Target sequence, a DUF6504 family protein from Alicyclobacillus: MSRIVERPIQSIQTNDRGEPVAWLDRGVTHRVVEILDAWREAGNWWEDEPNRAMYRVLTSENYVYDLEESEGKWKVYKVWD

Starting antibody Fv: VH: QVQLVQSGAEVKKPGSSVKVSCKASGGSVSSFRISWVRQAPGQGLEWMGWIHSKYGLSNYAQKFQGRVIITADESSNTAYMELNSLKSEDTAVYYCAKTQYKLEKLRGYYILVLEIIWGQGTMVTVSS VL: DIVLTQTPLSLPVSLGDQASISCRSSQSLLSSNGNSNLHWYLQKPGQSPKLLIYKVSNRASGVPDRFSGSGSGTDFTLKISRVEAEDLGVYFCSQDYNYLEETFGAGTKLELK

Predicted starting complex, target first:
């Protein structure tokens, strides 16, 4: 199914539209085959949390991930197993 | 625009194999998922699997795992579906389809669009 | 496997009628982002299937606004506000909840009385 992991990404490649193309996570390069969904989630303003851009992606290792971007920082938000 | 043209009808004996081709034009077969779906006469649609050949990525329906092989050849711009150990219940029209989710920009925001383009279908008849 | 059950299997209509077709999933198709991967196709006699509606309610390119989709969780509906002759054929729902595997409903034949 899926599980929330919220793991920071230090190295990510994006295209000219700011969409994820590939990222490095714990020594593995994940390549985006297809963006399956995209949406925005509001941050908790009372906790000074910014809005987040969310991407659901199919990768070349045949997995689905939810990626989160906020203020130029990326994380793996959710893993689909 | 991508177009998919499939090979002609085939008549096969039980126990044999069939390999249906799906030639792409207007785009590279390696740039999108090619799905295979079949339809027995008077019956509904049955998904068999897909390939994304740029990444060597494929998925098969459990019912066909071990009997179906989906491949693609970029040099001929053609995808293939091979079904082995044919039985009479494999008599069906076999379709290939391009399946792609696209994130499209519309007036400063993005929408998700699903695009599916079908081949014309290939009748495979399995009879003794 | 996720099973999709369509009702009715046959829907006789007169031209100009409203038509309504149901698709019920054996498990919820609701994703955490609020979307459901439930799609509708039309197959006219002698033709390949064509996508009508994707993700419950989104019309595919070139699909007239007389077609609409709705639903939640396990229960989904395709409506045609005024049936035209070009709408006759077999309607299928499909799901790809995990984005990797797909199943189809058995189909609903929309036909003249």
């Amino acid at each position: 199914m899926s599980r929330i992991v919220e793991r920071p990404i230090q190295s990510i490649q994006t295209n000219d539209r700011g969409e994820p193309v590939a990222w490095l996570d714990r020594g593995v390069t994940h390549r985006v085959v297809e963006i399956l969904d995209a949406w925005r989630e509001a941050g908790n303003w009372w906790e000074d949390e910014p809005n987040r851009a969310m991407y659901r992606v199919l990768t070349s290792e045949n997995y689905v991930y939810d990626l989160e971007e906020s203020e130029g920082k990326w994380k793996v938000y959710k893993v689909w197993d | 625009q991508v177009q998919l043209v499939q090979s002609g009808a085939e008549v096969k004996k039980p126990g044999s194999s069939v390999k249906v081709s799906c030639k792409a034009s207007g785009g590279s077969v390696s740039s999108f998922r090619i799905s295979w779906v079949r339809q027995a006469p008077g019956q509904g649609l049955e998904w068999m699997g897909w390939i994304h050949s740029k990444y060597g990525l494929s998925n098969y329906a459990q019912k066909f795992q071990g009997r179906v092989i989906i491949t693609a050849d970029e040099s001929s711009n053609t995808a293939y579906m091979e079904l082995n150990s044919l039985k009479s219940e494999d008599t069906a029209v076999y379709y290939c389809a391009k399946t792609q989710y696209k994130l499209e920009k519309l007036r400063g925001y993005y929408i998700l669009v699903l695009e599916i383009i079908w081949g014309q279908g290939t009748m495979v008849t399995v009879s003794s | 496997d996720i099973v999709l059950t369509q009702t009715p299997l046959s829907l006789p209509v007169s031209l100009g009628d409203q038509a309504s077709i149901s698709c019920r999933s054996s498990q919820s198709l609701l994703s955490s982002n609020g979307n459901s991967n439930l799609h509708w196709y039309l197959q006219k006699p002698g033709q390949s299937p064509k996508l009508l509606i994707y993700k419950v309610s989104n019309r595919a390119s070139g699909v007239p606004d007389r077609f609409s989709g709705s639903g939640s969780g396990t229960d989904f509906t395709l409506k045609i506000s005024r049936v035209e002759a070009e709408d006759l054929g077999v309607y299928f729902c499909s799901q790809d909840y995990n984005y990797l595997e797909e199943t189809f409903g058995a189909g609903t034949k929309l036909e003249l009385k």

The site lay mainly on the target's strands, where hydrophobic residues (Val33, Leu36, Trp39, Leu58, Val64) were interspersed with charged and polar ones (Glu34, Asp37, Arg56, Asn62, Lys78). In the starting design, CDR-H2 covered target Val33, Leu58, Ser60 and Asn62. CDR-H3 ran along target Glu34 to Ala38 and reached the loop bearing Arg17 and Glu19, while VL met target Asp37, Arg56 and their neighbours. Residues are numbered sequentially along each chain, without an antibody numbering scheme. Every structure and binding outcome was computed, and nothing was measured.

The first mutant carried arginine in place of VH Tyr109, in CDR-H3, and its predicted affinity decreased relative to the starting design, which served as the initial baseline. The tyrosine had made no consistent contact with the target, yet the mutant could not be placed reliably on the site. No lost contact explained this, although the ring may have helped to shape the loop.

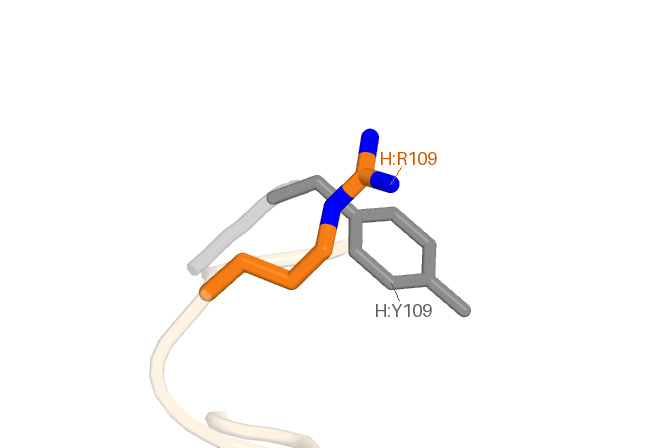
Arginine in place of VH Tyr109, with the old side chain gray and the new one orange; target residues, blue in close-ups, were too distant to be drawn here. The close-ups each come from a single predicted structure, whose polar contacts are dashed; only those that persist from model to model count as bonds in the text.

Tyrosine in place of VH Phe32, together with leucine in place of VH Ser58, increased predicted affinity. VH position 32, in CDR-H1, had no stable target contact with either ring, and VH position 58, in CDR-H2, only grazed target Asn62 before and after. The contacts did not account for the gain, and neither mutation was tested alone. Both entered the baseline.

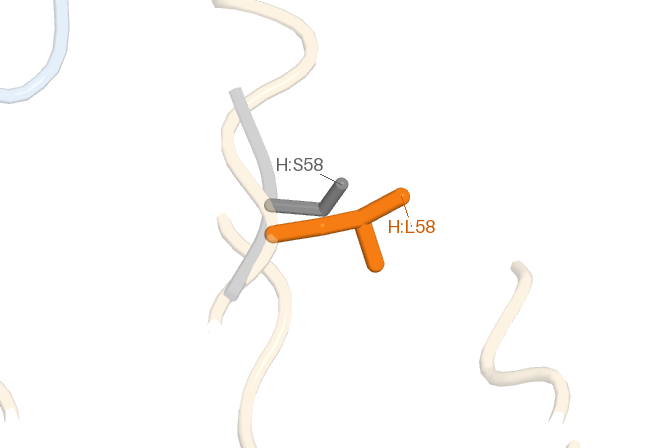
Leucine in place of VH Ser58, with no target residue near enough to be drawn.

With lysine in place of VL Leu100, in CDR-L3, predicted affinity increased. The leucine had lain at the margin of target Leu58, Asn62 and Val64, whereas the lysine packed against Asn62 and hydrogen-bonded to its backbone. VH Trp50 also regained its packing against target Leu58. A long side chain ending in an amine probably suited this position because it could reach a backbone carbonyl, to which a leucine side chain cannot bond. The lysine was carried forward.

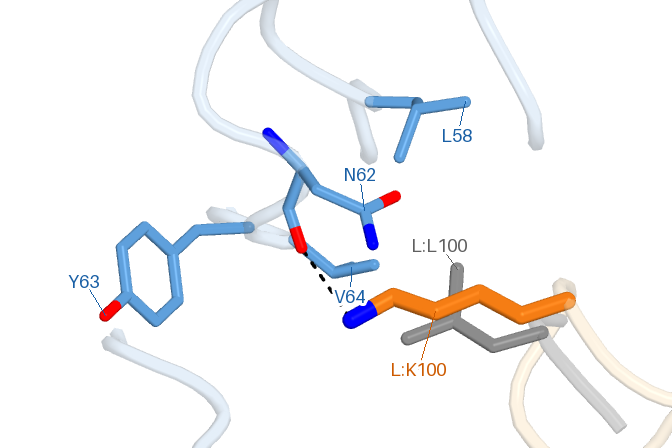
Lysine in place of VL Leu100, with target Leu58, Asn62, Tyr63 and Val64.

A mutant combining lysine in place of VH Leu112, threonine in place of VL Asn33 and threonine in place of VL Lys100 showed a large decrease in predicted affinity. In the baseline, VH Leu112 rested against target Asp37, VL Asn33 hydrogen-bonded to that aspartate and packed against target Trp39, and VL Lys100 held the backbone of target Asn62. The mutant had no dependable binding geometry, so its contacts could not be assigned. Disturbing both parts of the site may have outweighed any attraction between the new lysine and the aspartate. The baseline was kept.

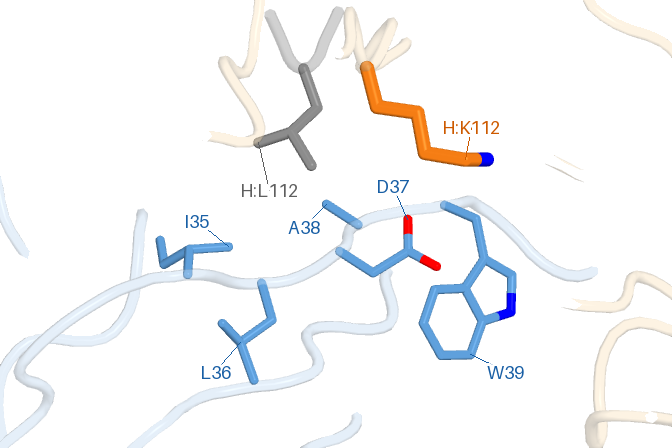
Lysine in place of VH Leu112, with target Ile35, Leu36, Asp37, Ala38 and Trp39.

Phenylalanine in place of VH Asn59, in CDR-H2, decreased predicted affinity. The asparagine had hydrogen-bonded to target Asn62, which the phenyl ring merely brushed, and VH Trp50 and VH Leu57 both lost their packing against target Leu58. The small amide seemed to supply a polar partner while leaving room for the neighbouring hydrophobic contacts, and it was retained.

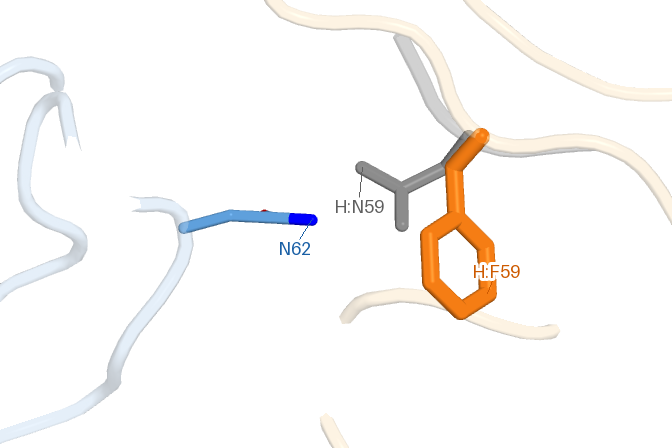
Phenylalanine in place of VH Asn59, with target Asn62.

Glutamine in place of VH Trp50, arginine in place of VH Leu58 and tryptophan in place of VH Tyr110 were introduced together, and predicted affinity decreased sharply. VH Trp50 had packed against target Leu58, but the glutamine found no lasting contact. VH position 58 still only skimmed target Asn62, and either ring at VH position 110 lay against target Arg17. Loss of the broad indole surface was the most visible explanation, though it was not isolated. None of these mutations was kept.

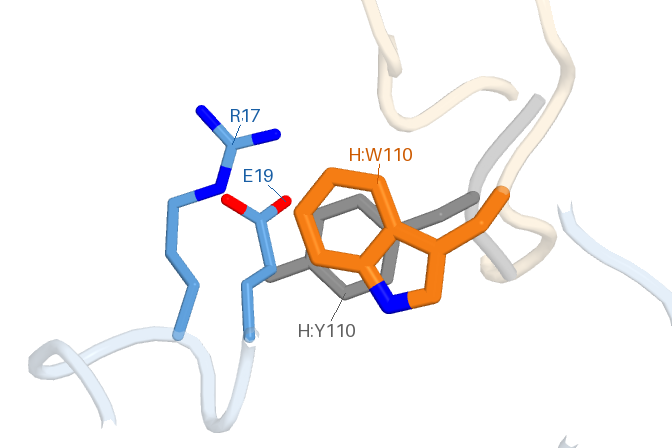
Tryptophan in place of VH Tyr110, with target Arg17 and Glu19.

Methionine in place of VH His52, in CDR-H2, led to a decrease in predicted affinity. Both side chains packed against target Val33, and the differences appeared elsewhere. VH Trp50 and VH Leu57 lost their packing against target Leu58, as did VH Tyr55 against target Ser60. A new hydrogen bond from VH Tyr110 to the backbone of target Arg17 did not compensate. The compact histidine ring may have organised CDR-H2 better than a flexible chain could, and it stayed in the baseline.

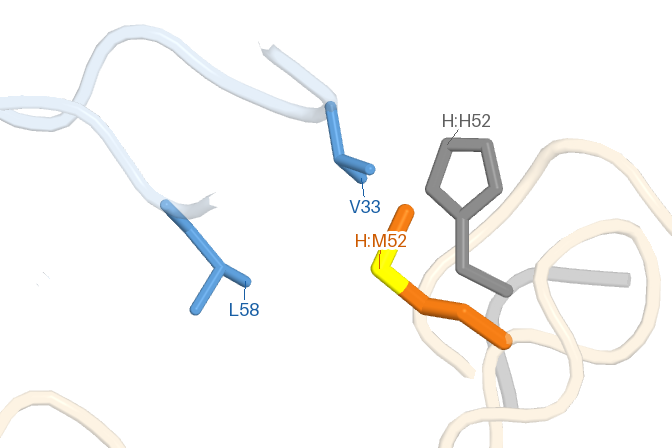
Methionine in place of VH His52, with target Val33 and Leu58.

For the mutant with isoleucine in place of both VH Thr99 and VL Asn98, predicted affinity decreased. These positions remained in marginal contact with target Glu34 and Val64, respectively. However, VH Trp50 no longer packed against target Leu58, and VH Leu103 lost its backbone hydrogen bond to target Arg17. Replacing small polar residues with branched hydrophobic ones may have shifted CDR-H3 or CDR-L3 and their neighbours. Both mutations were discarded.

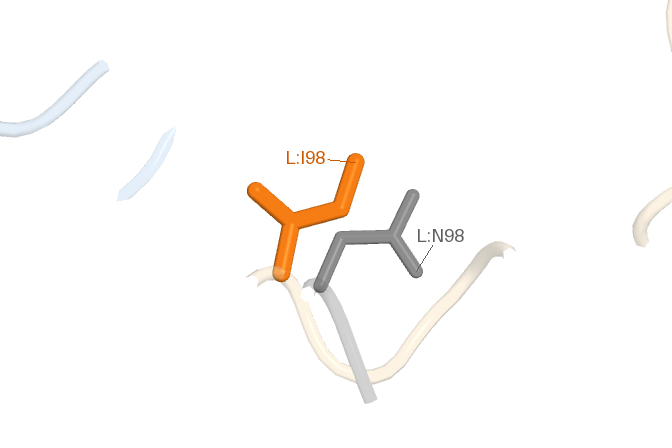
Isoleucine in place of VL Asn98, with no target residue near enough to be drawn.

Pairing asparagine in place of VH Tyr55 with methionine in place of VH Tyr101 decreased predicted affinity. The shorter residue at VH position 55 still met target Val33 but no longer reached Ser60. VH Tyr101 had packed against target Glu34 and made a backbone hydrogen bond to it, whereas the methionine lay only loosely beside target Glu34, Ile35 and Leu36. This suggested that even a backbone bond could depend on how the side chain seated the loop. The two effects could not be separated, and the baseline stood.

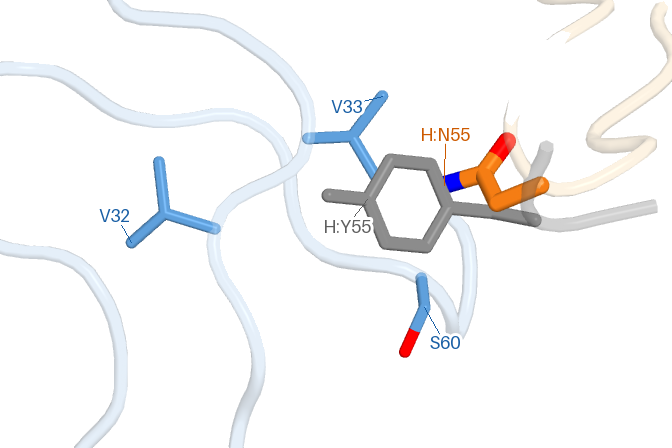
Asparagine in place of VH Tyr55, with target Val32, Val33 and Ser60.

The next mutant had arginine in place of VH Gln100, threonine in place of VH Tyr110 and glutamine in place of VL Tyr99. Its predicted affinity decreased. VH position 100 stayed at the fringe of target Glu34, but target Arg17 lost both the packing of VH Tyr110 and the backbone hydrogen bond from VH Leu103. VL Gln99 preserved the packing against target Leu36, Arg56 and Val64, without the tyrosine's hydrogen bond to Arg56. Looser engagement of either target arginine could have contributed, and the mutant was not carried forward.

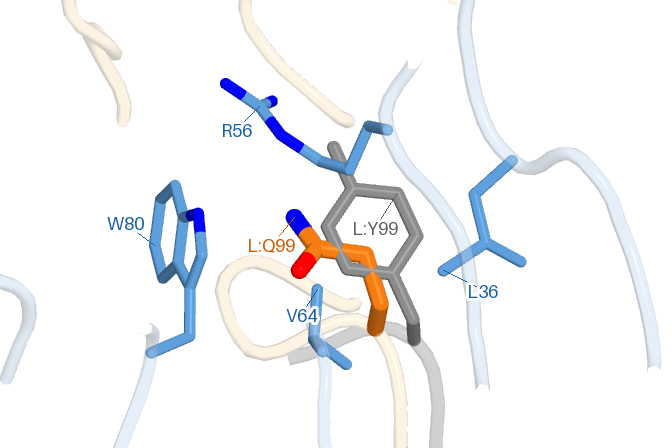
Glutamine in place of VL Tyr99, with target Leu36, Arg56, Val64 and Trp80.

Methionine in place of VH Tyr55, phenylalanine in place of VH Tyr101 and lysine in place of VL Tyr99 together caused a large decrease in predicted affinity. The VH tyrosines had engaged target Val33, Ser60 and Glu34, and the VL tyrosine had covered target Leu36, Arg56 and Val64. No trustworthy model of the mutant complex emerged. A lysine beside target Arg56 might have been repelled, but that remained conjecture. The baseline was unchanged.

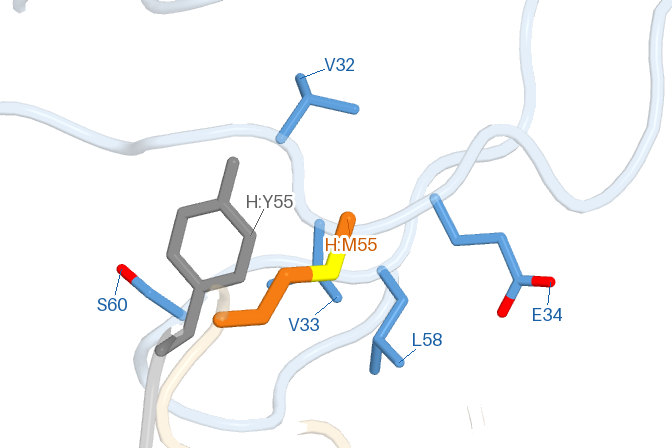
Methionine in place of VH Tyr55, with the mutant laid onto the earlier design's pose beside target Val32, Val33, Glu34, Leu58 and Ser60.

Phenylalanine in place of VH Tyr55, phenylalanine in place of VH Leu103 and aspartate in place of VL Asn98 together produced an increase in predicted affinity. VH Phe55 kept the contacts with target Val33 and Ser60 and added Arg31. In the baseline, VH Leu103 had packed against target Glu19 and made a backbone hydrogen bond to Arg17. The phenylalanine gave up that bond but spread across target Glu19, Ile35 and Ala38. VL position 98 still scarcely met target Val64. Broader packing by the rings was a plausible cause, although no mutation could be credited individually. All three joined the baseline.

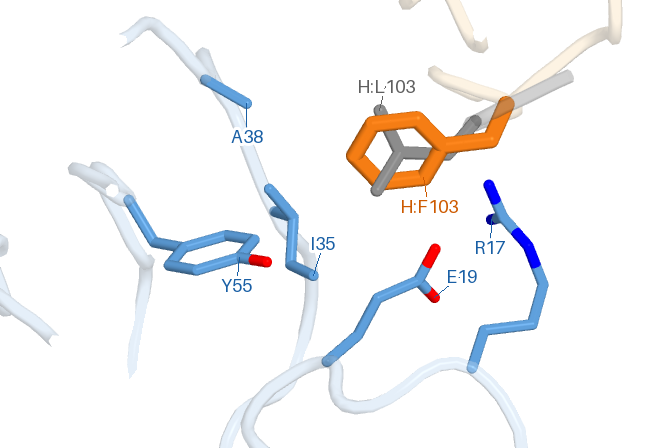
Phenylalanine in place of VH Leu103, with target Arg17, Glu19, Ile35, Ala38 and Tyr55.

With isoleucine in place of VH Phe55 and aspartate in place of VH Tyr110, predicted affinity decreased steeply. The isoleucine contacted target Val33 and Ser60 but not Arg31, and VH Leu57 lost its packing against target Val33. The aspartate formed a salt bridge with target Arg17, against which the tyrosine had packed. Charge pairs must compete with water, and this one may have repaid little of the lost aromatic packing. Neither mutation was adopted.

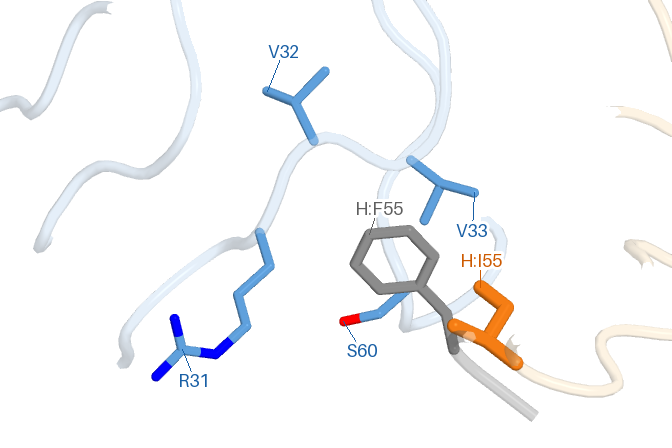
Isoleucine in place of VH Phe55, with target Arg31, Val32, Val33 and Ser60.

Glutamine in place of VH Phe103 decreased predicted affinity. It still packed against target Glu19 and added a hydrogen bond to it, but lost the contacts with target Ile35 and Ala38. Because this was a lone mutation, it supported the inference that covering this nonpolar patch mattered more than bonding to the adjacent carboxylate. The phenylalanine remained.

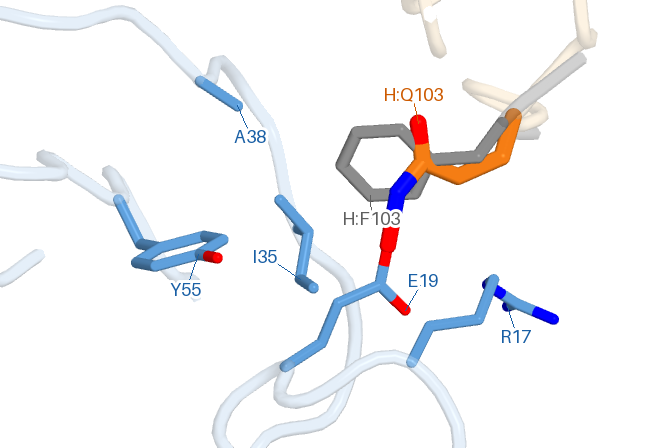
Glutamine in place of VH Phe103, with target Arg17, Glu19, Ile35, Ala38 and Tyr55.

When glutamine in place of VH Asn59 was combined with threonine in place of VL Lys100, predicted affinity decreased. Both baseline residues had hydrogen-bonded to target Asn62. The mutant sat differently on the target, with VH Gln59 making no persistent contact and VL Thr100 just reaching target Arg31. The bonds to target Asn62 may therefore have helped to orient the Fv, and the baseline was retained.

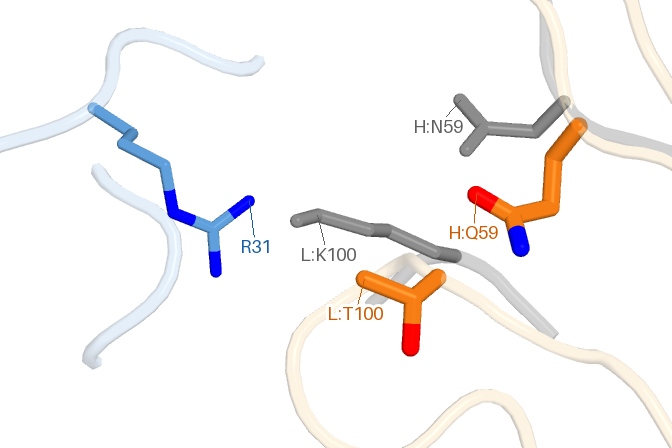
Threonine in place of VL Lys100 and glutamine in place of VH Asn59, with the old binder laid onto the new pose and target Arg31 drawn.

The best design carried VH Tyr32, Phe55, Leu58 and Phe103 together with VL Asp98 and Lys100. Its predicted affinity was greatly increased over that of the starting design, and its interface was modelled with moderate confidence.

Final design: VH: QVQLVQSGAEVKKPGSSVKVSCKASGGSVSSYRISWVRQAPGQGLEWMGWIHSKFGLLNYAQKFQGRVIITADESSNTAYMELNSLKSEDTAVYYCAKTQYKFEKLRGYYILVLEIIWGQGTMVTVSS VL: DIVLTQTPLSLPVSLGDQASISCRSSQSLLSSNGNSNLHWYLQKPGQSPKLLIYKVSNRASGVPDRFSGSGSGTDFTLKISRVEAEDLGVYFCSQDYDYKEETFGAGTKLELK

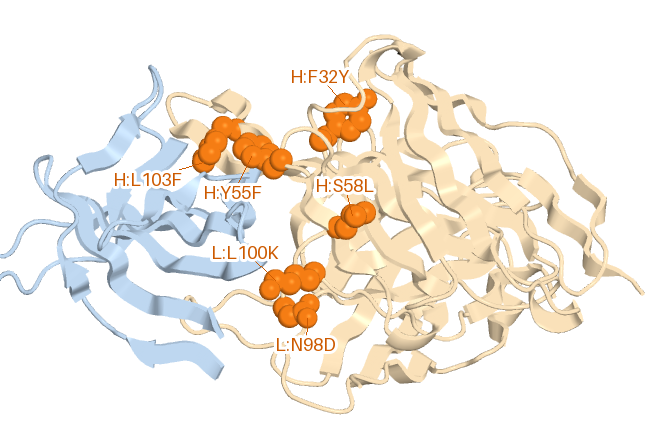
The whole final complex, with the target pale blue, the binder pale orange and the side chains that differ from the start as orange spheres.

Overall, the predictions favored aromatic cover of the target's nonpolar patches: VH Trp50 on target Leu58, VH Phe55 across target Arg31, Val33 and Ser60, and VH Phe103 over target Ile35 and Ala38. They also favored VH His52 beside target Val33 and hydrogen-bonding partners for target Asn62, namely a short amide at VH position 59 and a long lysine at VL position 100. Tyrosines at VH 101, VH 110 and VL 99 engaged target Glu34, Arg17 and Arg56, respectively. The evidence was most direct for VH positions 52, 59 and 103 and VL position 100, each of which was mutated alone.

The modelled interface also kept salt bridges from VH Arg33 to target Glu34 and from VL Lys55 to target Asp37, the packing of VH Leu112 beside that aspartate, and hydrogen bonds from the small polar residues of CDR-L1 to target Asp37, Arg56 and Lys78, although none of these was tested individually. The predictions disfavored trading ring packing for a new hydrogen bond or salt bridge, removing the partners of target Asn62, and loosening CDR-H2 from target Leu58. They also argued against assuming that a residue with no steady target contact, such as VH Tyr109, was free to change.